# An antibody against a Dreissena BED-type domain, mutant by mutant

A phenylalanine sits in a loop between two cysteines of our target, a BED-type domain-containing protein from Dreissena polymorpha. Around it lie a helix, short strands and the N-terminus. The binder is an antibody Fv, numbered sequentially along each chain. All structures and binding effects here come from computation, not experiment.

Target: MKFLPVGYNTQDLEKQAKNKWRWQWLSECDSKGMKWTDWLKKIDVCGVAYCTFCGKTINYKSNGKKALKLHCEDGNHQKIANVVKTNSVSSILAI

Starting design: VH: EVQLVESGGGLVQPGGSLRLSCAASGFDFETYPMSWVRQAPGKGLEWVSVIFSGNNPEYADSVKGRFTISRHNSKNTLYLQMNSLRAEDTAVYYCARLGLSTNVWGQGTTVTVSS VL: DIVMTQSPSFLSASVGDRVTITCRASQGVLSHRLAWYQQKPGKAPKLLIYAGYLLASGVPSRFSGSGSGTEFTLTISSLQPEDFATYYCQQYYDWFRTTFGQGTKLEIK

Structure prediction before any mutation:
Amino acid sequence: MKFLPVGYNTQDLEKQAKNKWRWQWLSECDSKGMKWTDWLKKIDVCGVAYCTFCGKTINYKSNGKKALKLHCEDGNHQKIANVVKTNSVSSILAI
Amino acid sequence: EVQLVESGGGLVQPGGSLRLSCAASGFDFETYPMSWVRQAPGKGLEWVSVIFSGNNPEYADSVKGRFTISRHNSKNTLYLQMNSLRAEDTAVYYCARLGLSTNVWGQGTTVTVSS
Amino acid sequence: DIVMTQSPSFLSASVGDRVTITCRASQGVLSHRLAWYQQKPGKAPKLLIYAGYLLASGVPSRFSGSGSGTEFTLTISSLQPEDFATYYCQQYYDWFRTTFGQGTKLEIK
């Protein structure tokens, strides 16, 4: 499975990771109030997550949560995040 | 500079096999999903397959069971093994790094399936 | 699979014209998963618009994207000679799978 379901037991997968995955990270918000769960997925690779907005992996082995925080505040990520927010406000017009 | 270069196209008979390669450079290859997209002569673009960094492949229904996508991350190389080829598989095959914010395409390699 | 249908399939226009190309999806598509491409003969597709509205690097501001739900539009505000090409829309509907529109060929009048 490429994406792991929320609450999946990652102990064996993350056994060798210096910084271990924490499901509580999905409850974080970026500086503009977007929840990390809107773009962040855990994959079946030790120390690696996936950004569904940018279409790329994020390696958090060395810096843990900080790597994810730096990624979501990146300009390209924030451009996509803003489109998603705008569409959420406009969802009444979309079916 | 980010580059994708396909090779291995050619002329093959129906029922035959062919293996395409794609050499990647200028980016961290193993962190990206990699795709094959084809274009039949005079026709539009058709997604064929994608493979993620954990070797988790997905296929279009038209090629499932006949084509196998694979990757060798330390060699920065993507592959497409094509078996049981049919005339409708005739196309230019593109290697692509597809994403929402950045896309990179190779030049394409031509596969012709003809008697 | 989501079917993407472009209209028109063929368009003839003059330099300086305002051009619109429409892409309709068989079911709702999130705008941030929609892209537009330009392709010239013998070349790979080139990304123009990503996330429905955002210009790709190096793309002139005369290109713009709009729409939501099942209908999306690419607009060229003032057609230039280098804009004669085939245009495709693309969507991701499962992060794994993608589909393209059948294309719109834009030719010089």

Initially, heavy-chain Leu100 and light-chain His32 rest on that phenylalanine, target Phe53. Light-chain CDR-L1 and CDR-L2 meet the target's helix, CDR-L3 meets its N-terminus, and heavy-chain CDR-H1 lies against its Lys56 and Thr57. Each mutant is compared with the working design, the best so far.

## 1. Light-chain Ser31Thr/His32Leu

With Ser31Thr/His32Leu introduced, predicted affinity falls. In CDR-L1, Ser31 hydrogen-bonds to target Asn87, and His32 lies against target Phe53, Ile80 and Val84. The mutant cannot be placed reliably. Losing a flat ring may matter, but the two mutations cannot be separated.

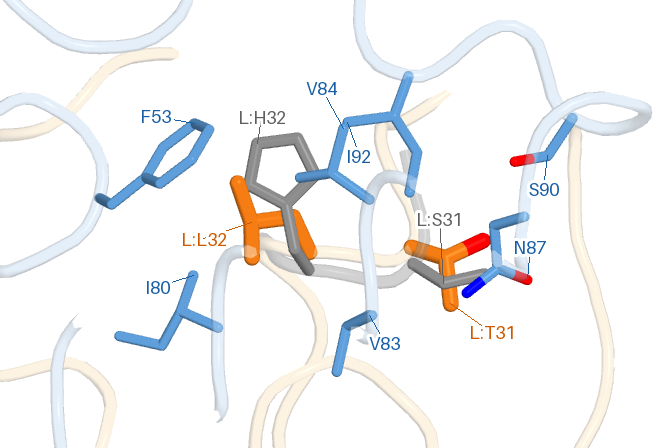
Light-chain Ser31Thr/His32Leu near target Phe53, Ile80, Val84 and Asn87, with old side chains gray, new ones orange and target residues blue. These views use one predicted model apiece and draw its polar contacts as dashes; the text counts only contacts that most of the models share.

## 2. Light-chain Leu54Val/Phe96Ser

Should Leu54Val/Phe96Ser be made, recognition is predicted to deteriorate. Leu54 in CDR-L2 covers target Lys79 and Val83, while Phe96 in CDR-L3 meets target Lys2 and Phe3. Both replacements shed nonpolar surface, a plausible cost, though no dependable pose emerges to check this.

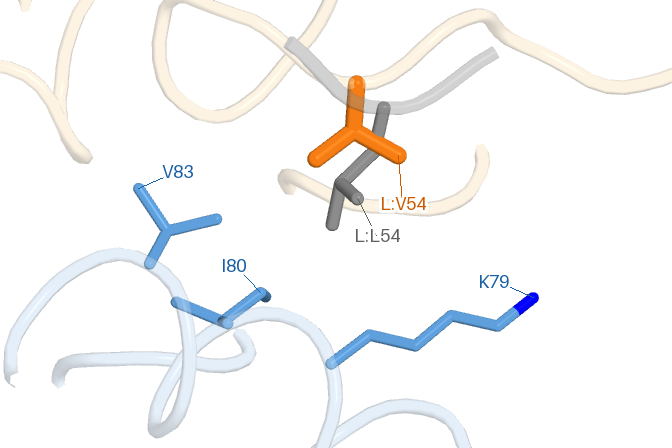
Light-chain Leu54Val beside target Lys79, Ile80 and Val83.

## 3. Light-chain Ala51Pro

The Ala51Pro mutant is expected to bind more weakly than the working design. Ala51 in CDR-L2 grazes target Ile80 and Val83. Proline restricts the backbone and removes its amide hydrogen, possibly distorting the loop, but the mutant's placement is uncertain.

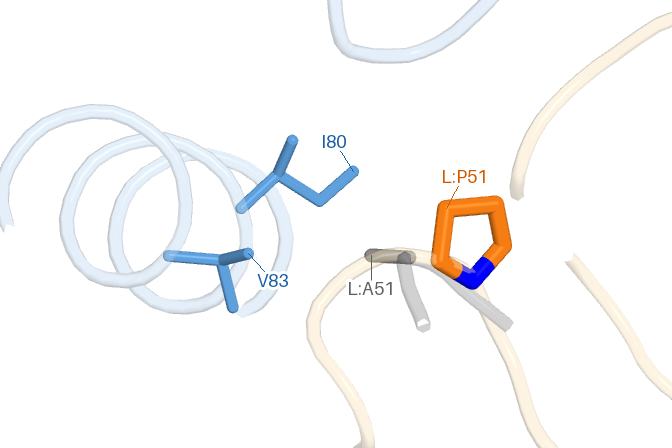
Light-chain Ala51Pro, overlaid on the earlier design's pose, near target Ile80 and Val83.

## 4. Heavy-chain Asn55Arg/light-chain His32Tyr

What Asn55Arg/His32Tyr does is boost predicted binding. Heavy-chain Asn55 in CDR-H2 has no stable contact, whereas arginine brushes target Met1, Val45 and the oppositely charged Asp44. Light-chain Tyr32 keeps a ring against target Phe53 and Val84, though Ile80 drops away here. Either mutation could be responsible, and both enter the working design.

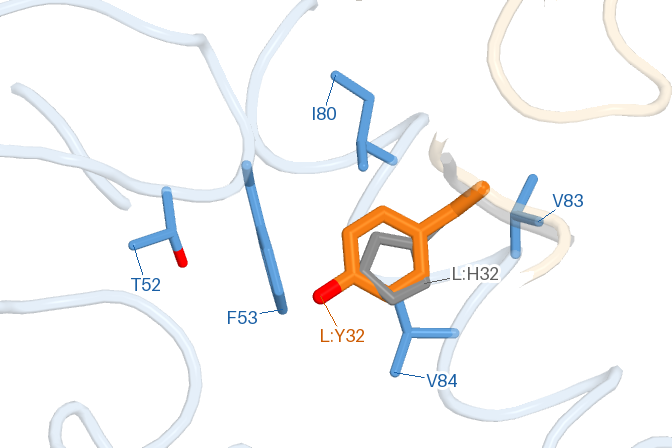
Light-chain His32Tyr among target Phe53, Ile80, Val83 and Val84.

## 5. Heavy-chain Thr31Lys/light-chain Tyr53Gln

For Thr31Lys/Tyr53Gln, the prediction is looser binding. Heavy-chain Thr31 hydrogen-bonds through the backbone with target Thr57, and light-chain Tyr53 lies on target Val83 and Asn87. The new lysine might repel target Lys56, and glutamine lacks tyrosine's broad face. Without a trustworthy pose, both explanations remain guesses.

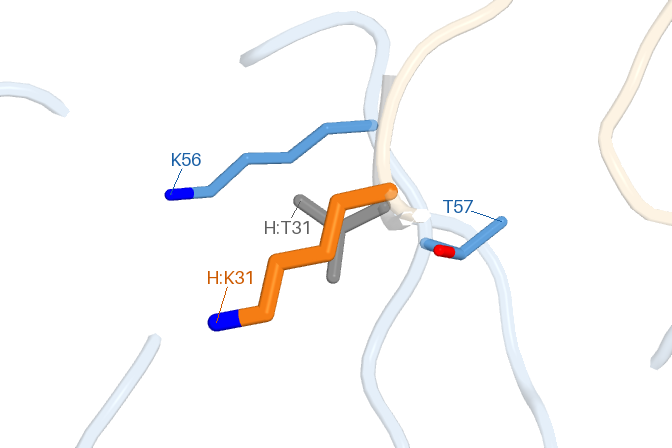
Heavy-chain Thr31Lys next to target Lys56 and Thr57.

## 6. Heavy-chain Phe52Leu/light-chain Ser31Val

Phe52Leu/Ser31Val is favorable for predicted binding. Heavy-chain Phe52 in CDR-H2 contacts target Met1 and Tyr50, while leucine settles against target Ile43. Light-chain Ser31 has by now no stable partner, and valine nestles against target Asn87. A better nonpolar fit at either position could explain the gain. Both mutations are carried forward.

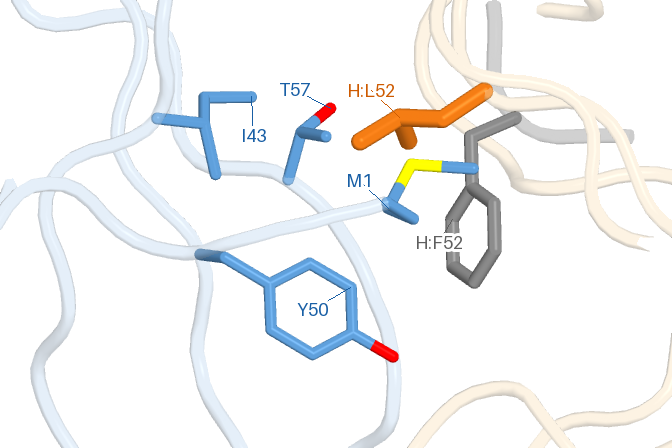
Heavy-chain Phe52Leu with target Met1, Ile43, Tyr50 and Thr57.

## 7. Heavy-chain Pro33Arg

With Pro33Arg introduced, modelled affinity drops. Pro33 in CDR-H1 only skims target Tyr50. Arginine hydrogen-bonds to that tyrosine, and heavy-chain Leu52 gains contact with it too. These additions do not explain the loss; perhaps proline's compact, rigid shape matters more.

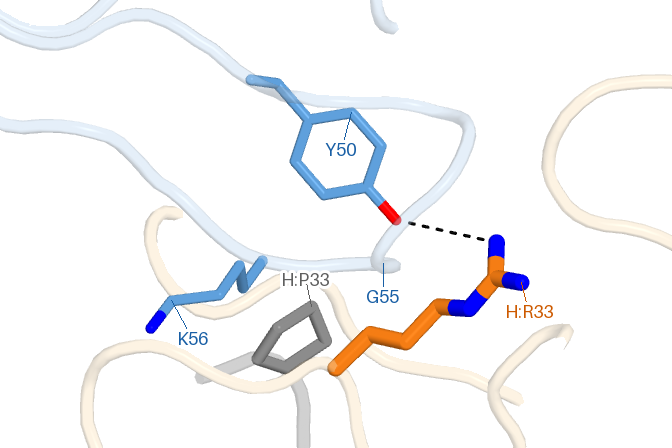
Heavy-chain Pro33Arg near target Tyr50, Gly55 and Lys56.

## 8. Light-chain Phe96Leu

Should Phe96Leu be made, recognition is expected to improve. Phe96 now touches target Met1, Phe3 and Tyr50, and leucine retains only Met1. However, heavy-chain Leu52 gains target Tyr50 and Thr57, and heavy-chain Asn56 forms a backbone hydrogen bond with target Met1. The smaller, still hydrophobic side chain may let CDR-H2 seat better. Leu96 joins the working design.

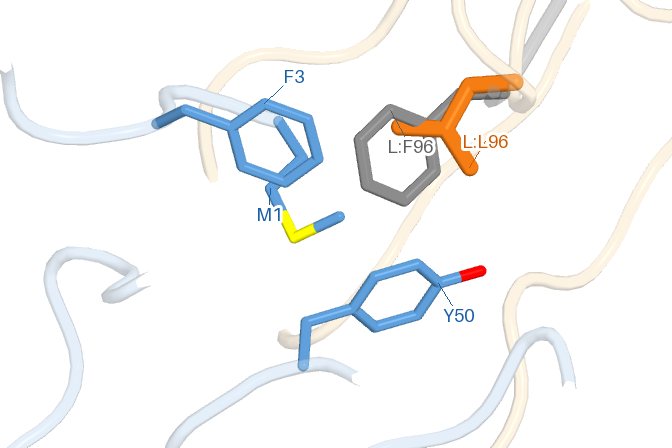
Light-chain Phe96Leu beside target Met1, Phe3 and Tyr50.

## 9. Heavy-chain Thr31Asp/Leu100Arg

The Thr31Asp/Leu100Arg mutant is expected to bind less tightly. Asp31 preserves the backbone bonding to target Thr57. In CDR-H3, Arg100 gives up leucine's contact with target Phe53, instead touching target Cys54 and Ile80 and hydrogen-bonding to the backbone of target Thr52. Heavy-chain Asn56 loses its backbone bond to target Met1. Charge may suit this nonpolar patch poorly, but either mutation could be costly.

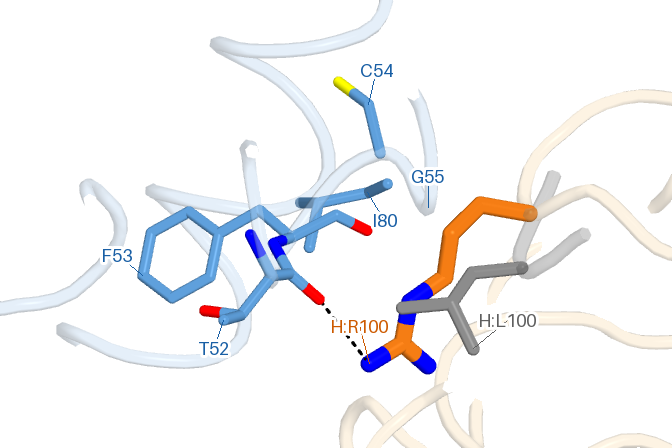
Heavy-chain Leu100Arg among target Thr52, Phe53, Cys54 and Ile80.

## 10. Heavy-chain Pro33Met/Ser53Thr

Pro33Met/Ser53Thr reduces computed binding. Methionine, like proline, just grazes target Tyr50 and Gly55. Thr53 in CDR-H2 keeps serine's faint contact with target Val45 and adds target Thr57. The extra bulk buys little packing, while heavy-chain Asn56 again loses its backbone bond to target Met1.

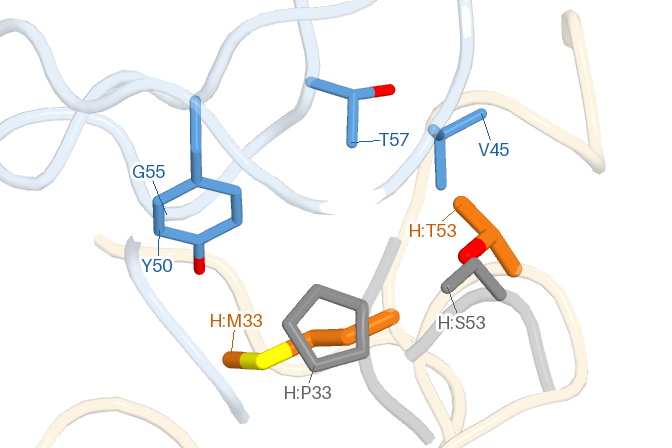
Heavy-chain Pro33Met/Ser53Thr with target Val45, Tyr50, Gly55 and Thr57.

## 11. Heavy-chain Thr31Asp

Thr31Asp alone is predicted to bind more loosely than the working design. Backbone bonding to target Thr57 persists. Heavy-chain Leu52 gains target Ile43 and heavy-chain Arg55 forms a salt bridge with target Asp44, while heavy-chain Asn56 loses its backbone bond to target Met1. This mixed picture gives no clear cause, but it means Arg100 need not explain mutant 9.

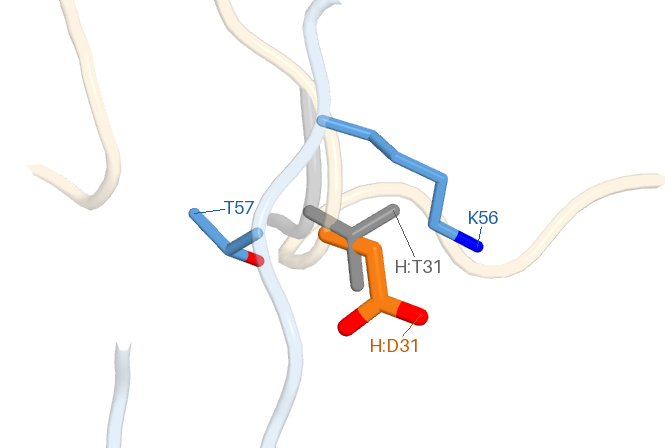
Heavy-chain Thr31Asp next to target Lys56 and Thr57.

## 12. Heavy-chain Asn56Leu

Asn56Leu is roughly neutral for predicted binding. Asn56 in CDR-H2 rests against target Met1 and hydrogen-bonds to its backbone and to target Asp44. Leucine trades all this for packing against target Ile43, which apparently compensates. Losing the Met1 bond therefore need not be costly in itself. The working design keeps asparagine.

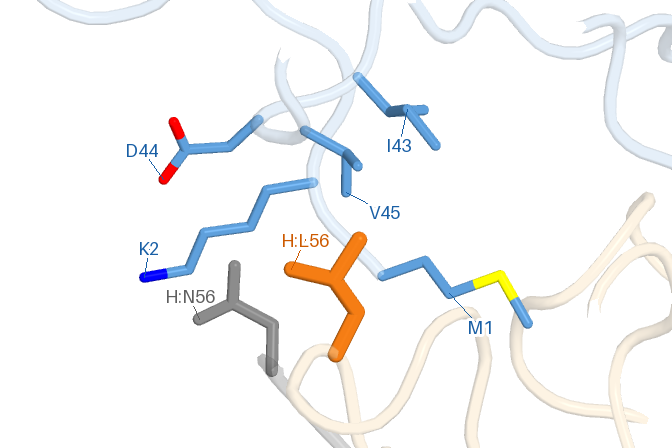
Heavy-chain Asn56Leu near target Met1, Ile43 and Asp44.

## 13. Heavy-chain Pro33Met

With Pro33Met introduced alone, predicted affinity falls sharply. Methionine still skims target Tyr50 and Gly55, but its neighbors suffer. Heavy-chain Thr31 loses its backbone-to-backbone bond with target Thr57, heavy-chain Tyr32 leaves target Lys56, and heavy-chain Leu52 leaves target Tyr50.

New links, from heavy-chain Arg55 to target Asp44 and light-chain Tyr50 to target Asn76, fail to compensate. Proline probably holds CDR-H1 in shape, consistent with mutants 7 and 10. Why Ser53Thr softens the loss is unclear.

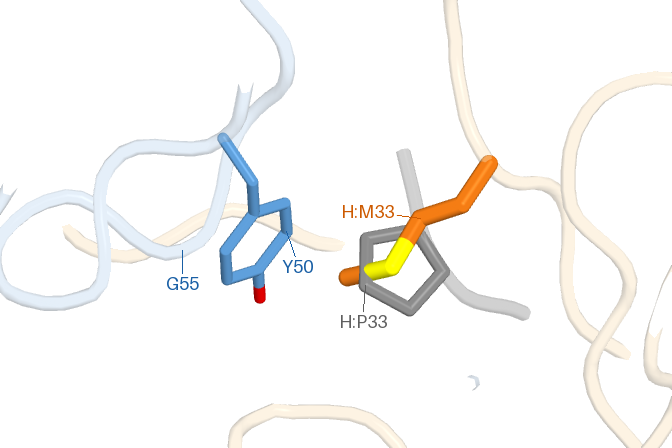
Heavy-chain Pro33Met beside target Tyr50 and Gly55.

## 14. Heavy-chain Thr31Asp/Gly99Asp

Should Thr31Asp/Gly99Asp be made, recognition is predicted to deteriorate severely. Asp31 keeps its bonds to target Thr57. Gly99 in CDR-H3 has no lasting contact, whereas aspartate brushes target Cys54 and Gly55. Heavy-chain Leu100 gains a backbone bond to target Cys54 and heavy-chain Ser101 reaches target Asn76, but heavy-chain Leu52 loses target Thr57 and heavy-chain Asn56 loses its Met1 backbone bond.

The drop exceeds that of Thr31Asp alone, implicating Asp99, perhaps as an unpaired charge in a tight space.

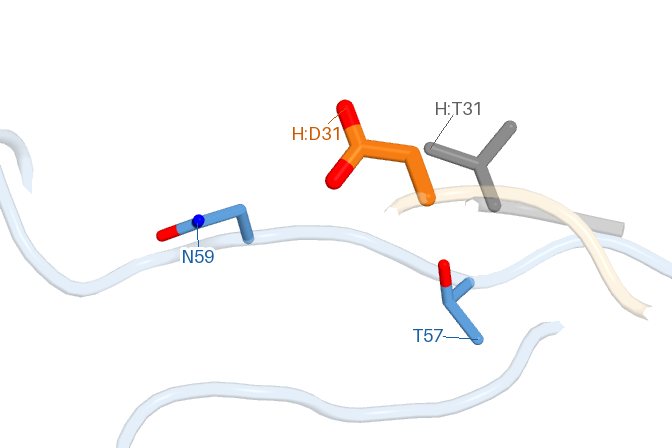
Heavy-chain Thr31Asp near target Thr57 and Asn59.

## 15. Light-chain Leu54Phe

Compared with the working design, the Leu54Phe mutant is expected to bind more weakly. Phenylalanine covers target Lys79 and Val83 as leucine does. Light-chain Tyr50 gains a hydrogen bond to target Lys79, but light-chain Tyr53 loses its own to target Asn87. The larger ring may shift CDR-L2 along the helix.

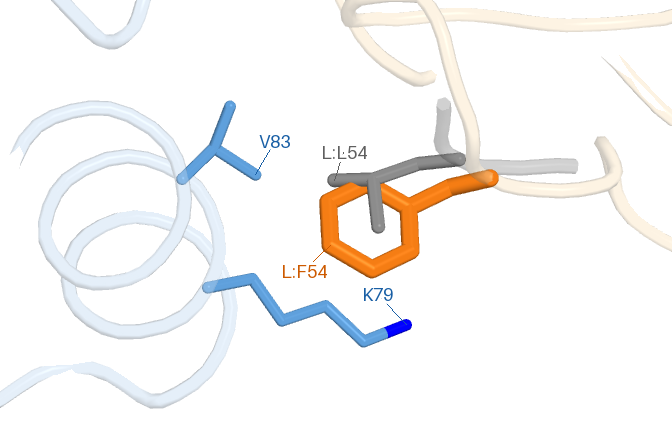
Light-chain Leu54Phe against target Lys79 and Val83.

## What this target wants from a binder

The best design is mutant 8, carrying heavy-chain Phe52Leu/Asn55Arg and light-chain Ser31Val/His32Tyr/Phe96Leu. It is predicted to bind far better than the starting design, with moderate confidence in its interface.

Final design: VH: EVQLVESGGGLVQPGGSLRLSCAASGFDFETYPMSWVRQAPGKGLEWVSVILSGRNPEYADSVKGRFTISRHNSKNTLYLQMNSLRAEDTAVYYCARLGLSTNVWGQGTTVTVSS VL: DIVMTQSPSFLSASVGDRVTITCRASQGVLVYRLAWYQQKPGKAPKLLIYAGYLLASGVPSRFSGSGSGTEFTLTISSLQPEDFATYYCQQYYDWLRTTFGQGTKLEIK

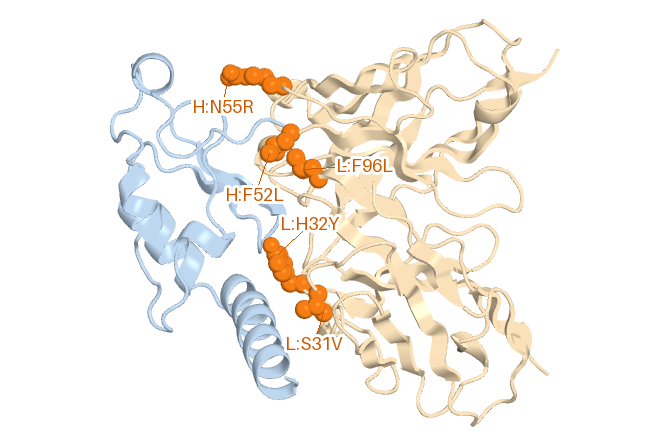
The whole final complex, with the target pale blue, the binder pale orange and side chains that differ from the start as orange spheres.

The predictions favor nonpolar cover for target Phe53 and the helix. Heavy-chain Leu100 and the ring of light-chain Tyr32 meet Phe53, with Tyr32 also reaching target Ile80 and Val84. Light-chain Val31, Tyr53 and Leu54 line the helix, where Tyr53 hydrogen-bonds to target Asn87.

Around target Met1, they favor medium-sized hydrophobic side chains: leucine at light-chain 96 and, less certainly, heavy-chain 52. Light-chain Trp95 covers target Met1 and Phe3. Heavy-chain Arg55 hydrogen-bonds to the backbone of target Asp44, though its benefit is never isolated, and heavy-chain 56 accepts asparagine or leucine.

Along target Lys56 and Thr57, they favor keeping heavy-chain Thr31, Tyr32 and Pro33. They argue against replacing that proline with a long side chain, against aspartate at heavy-chain 31 or 99, and against proline at light-chain 51 or phenylalanine at light-chain 54. An added hydrogen bond or salt bridge does not by itself improve predicted binding here.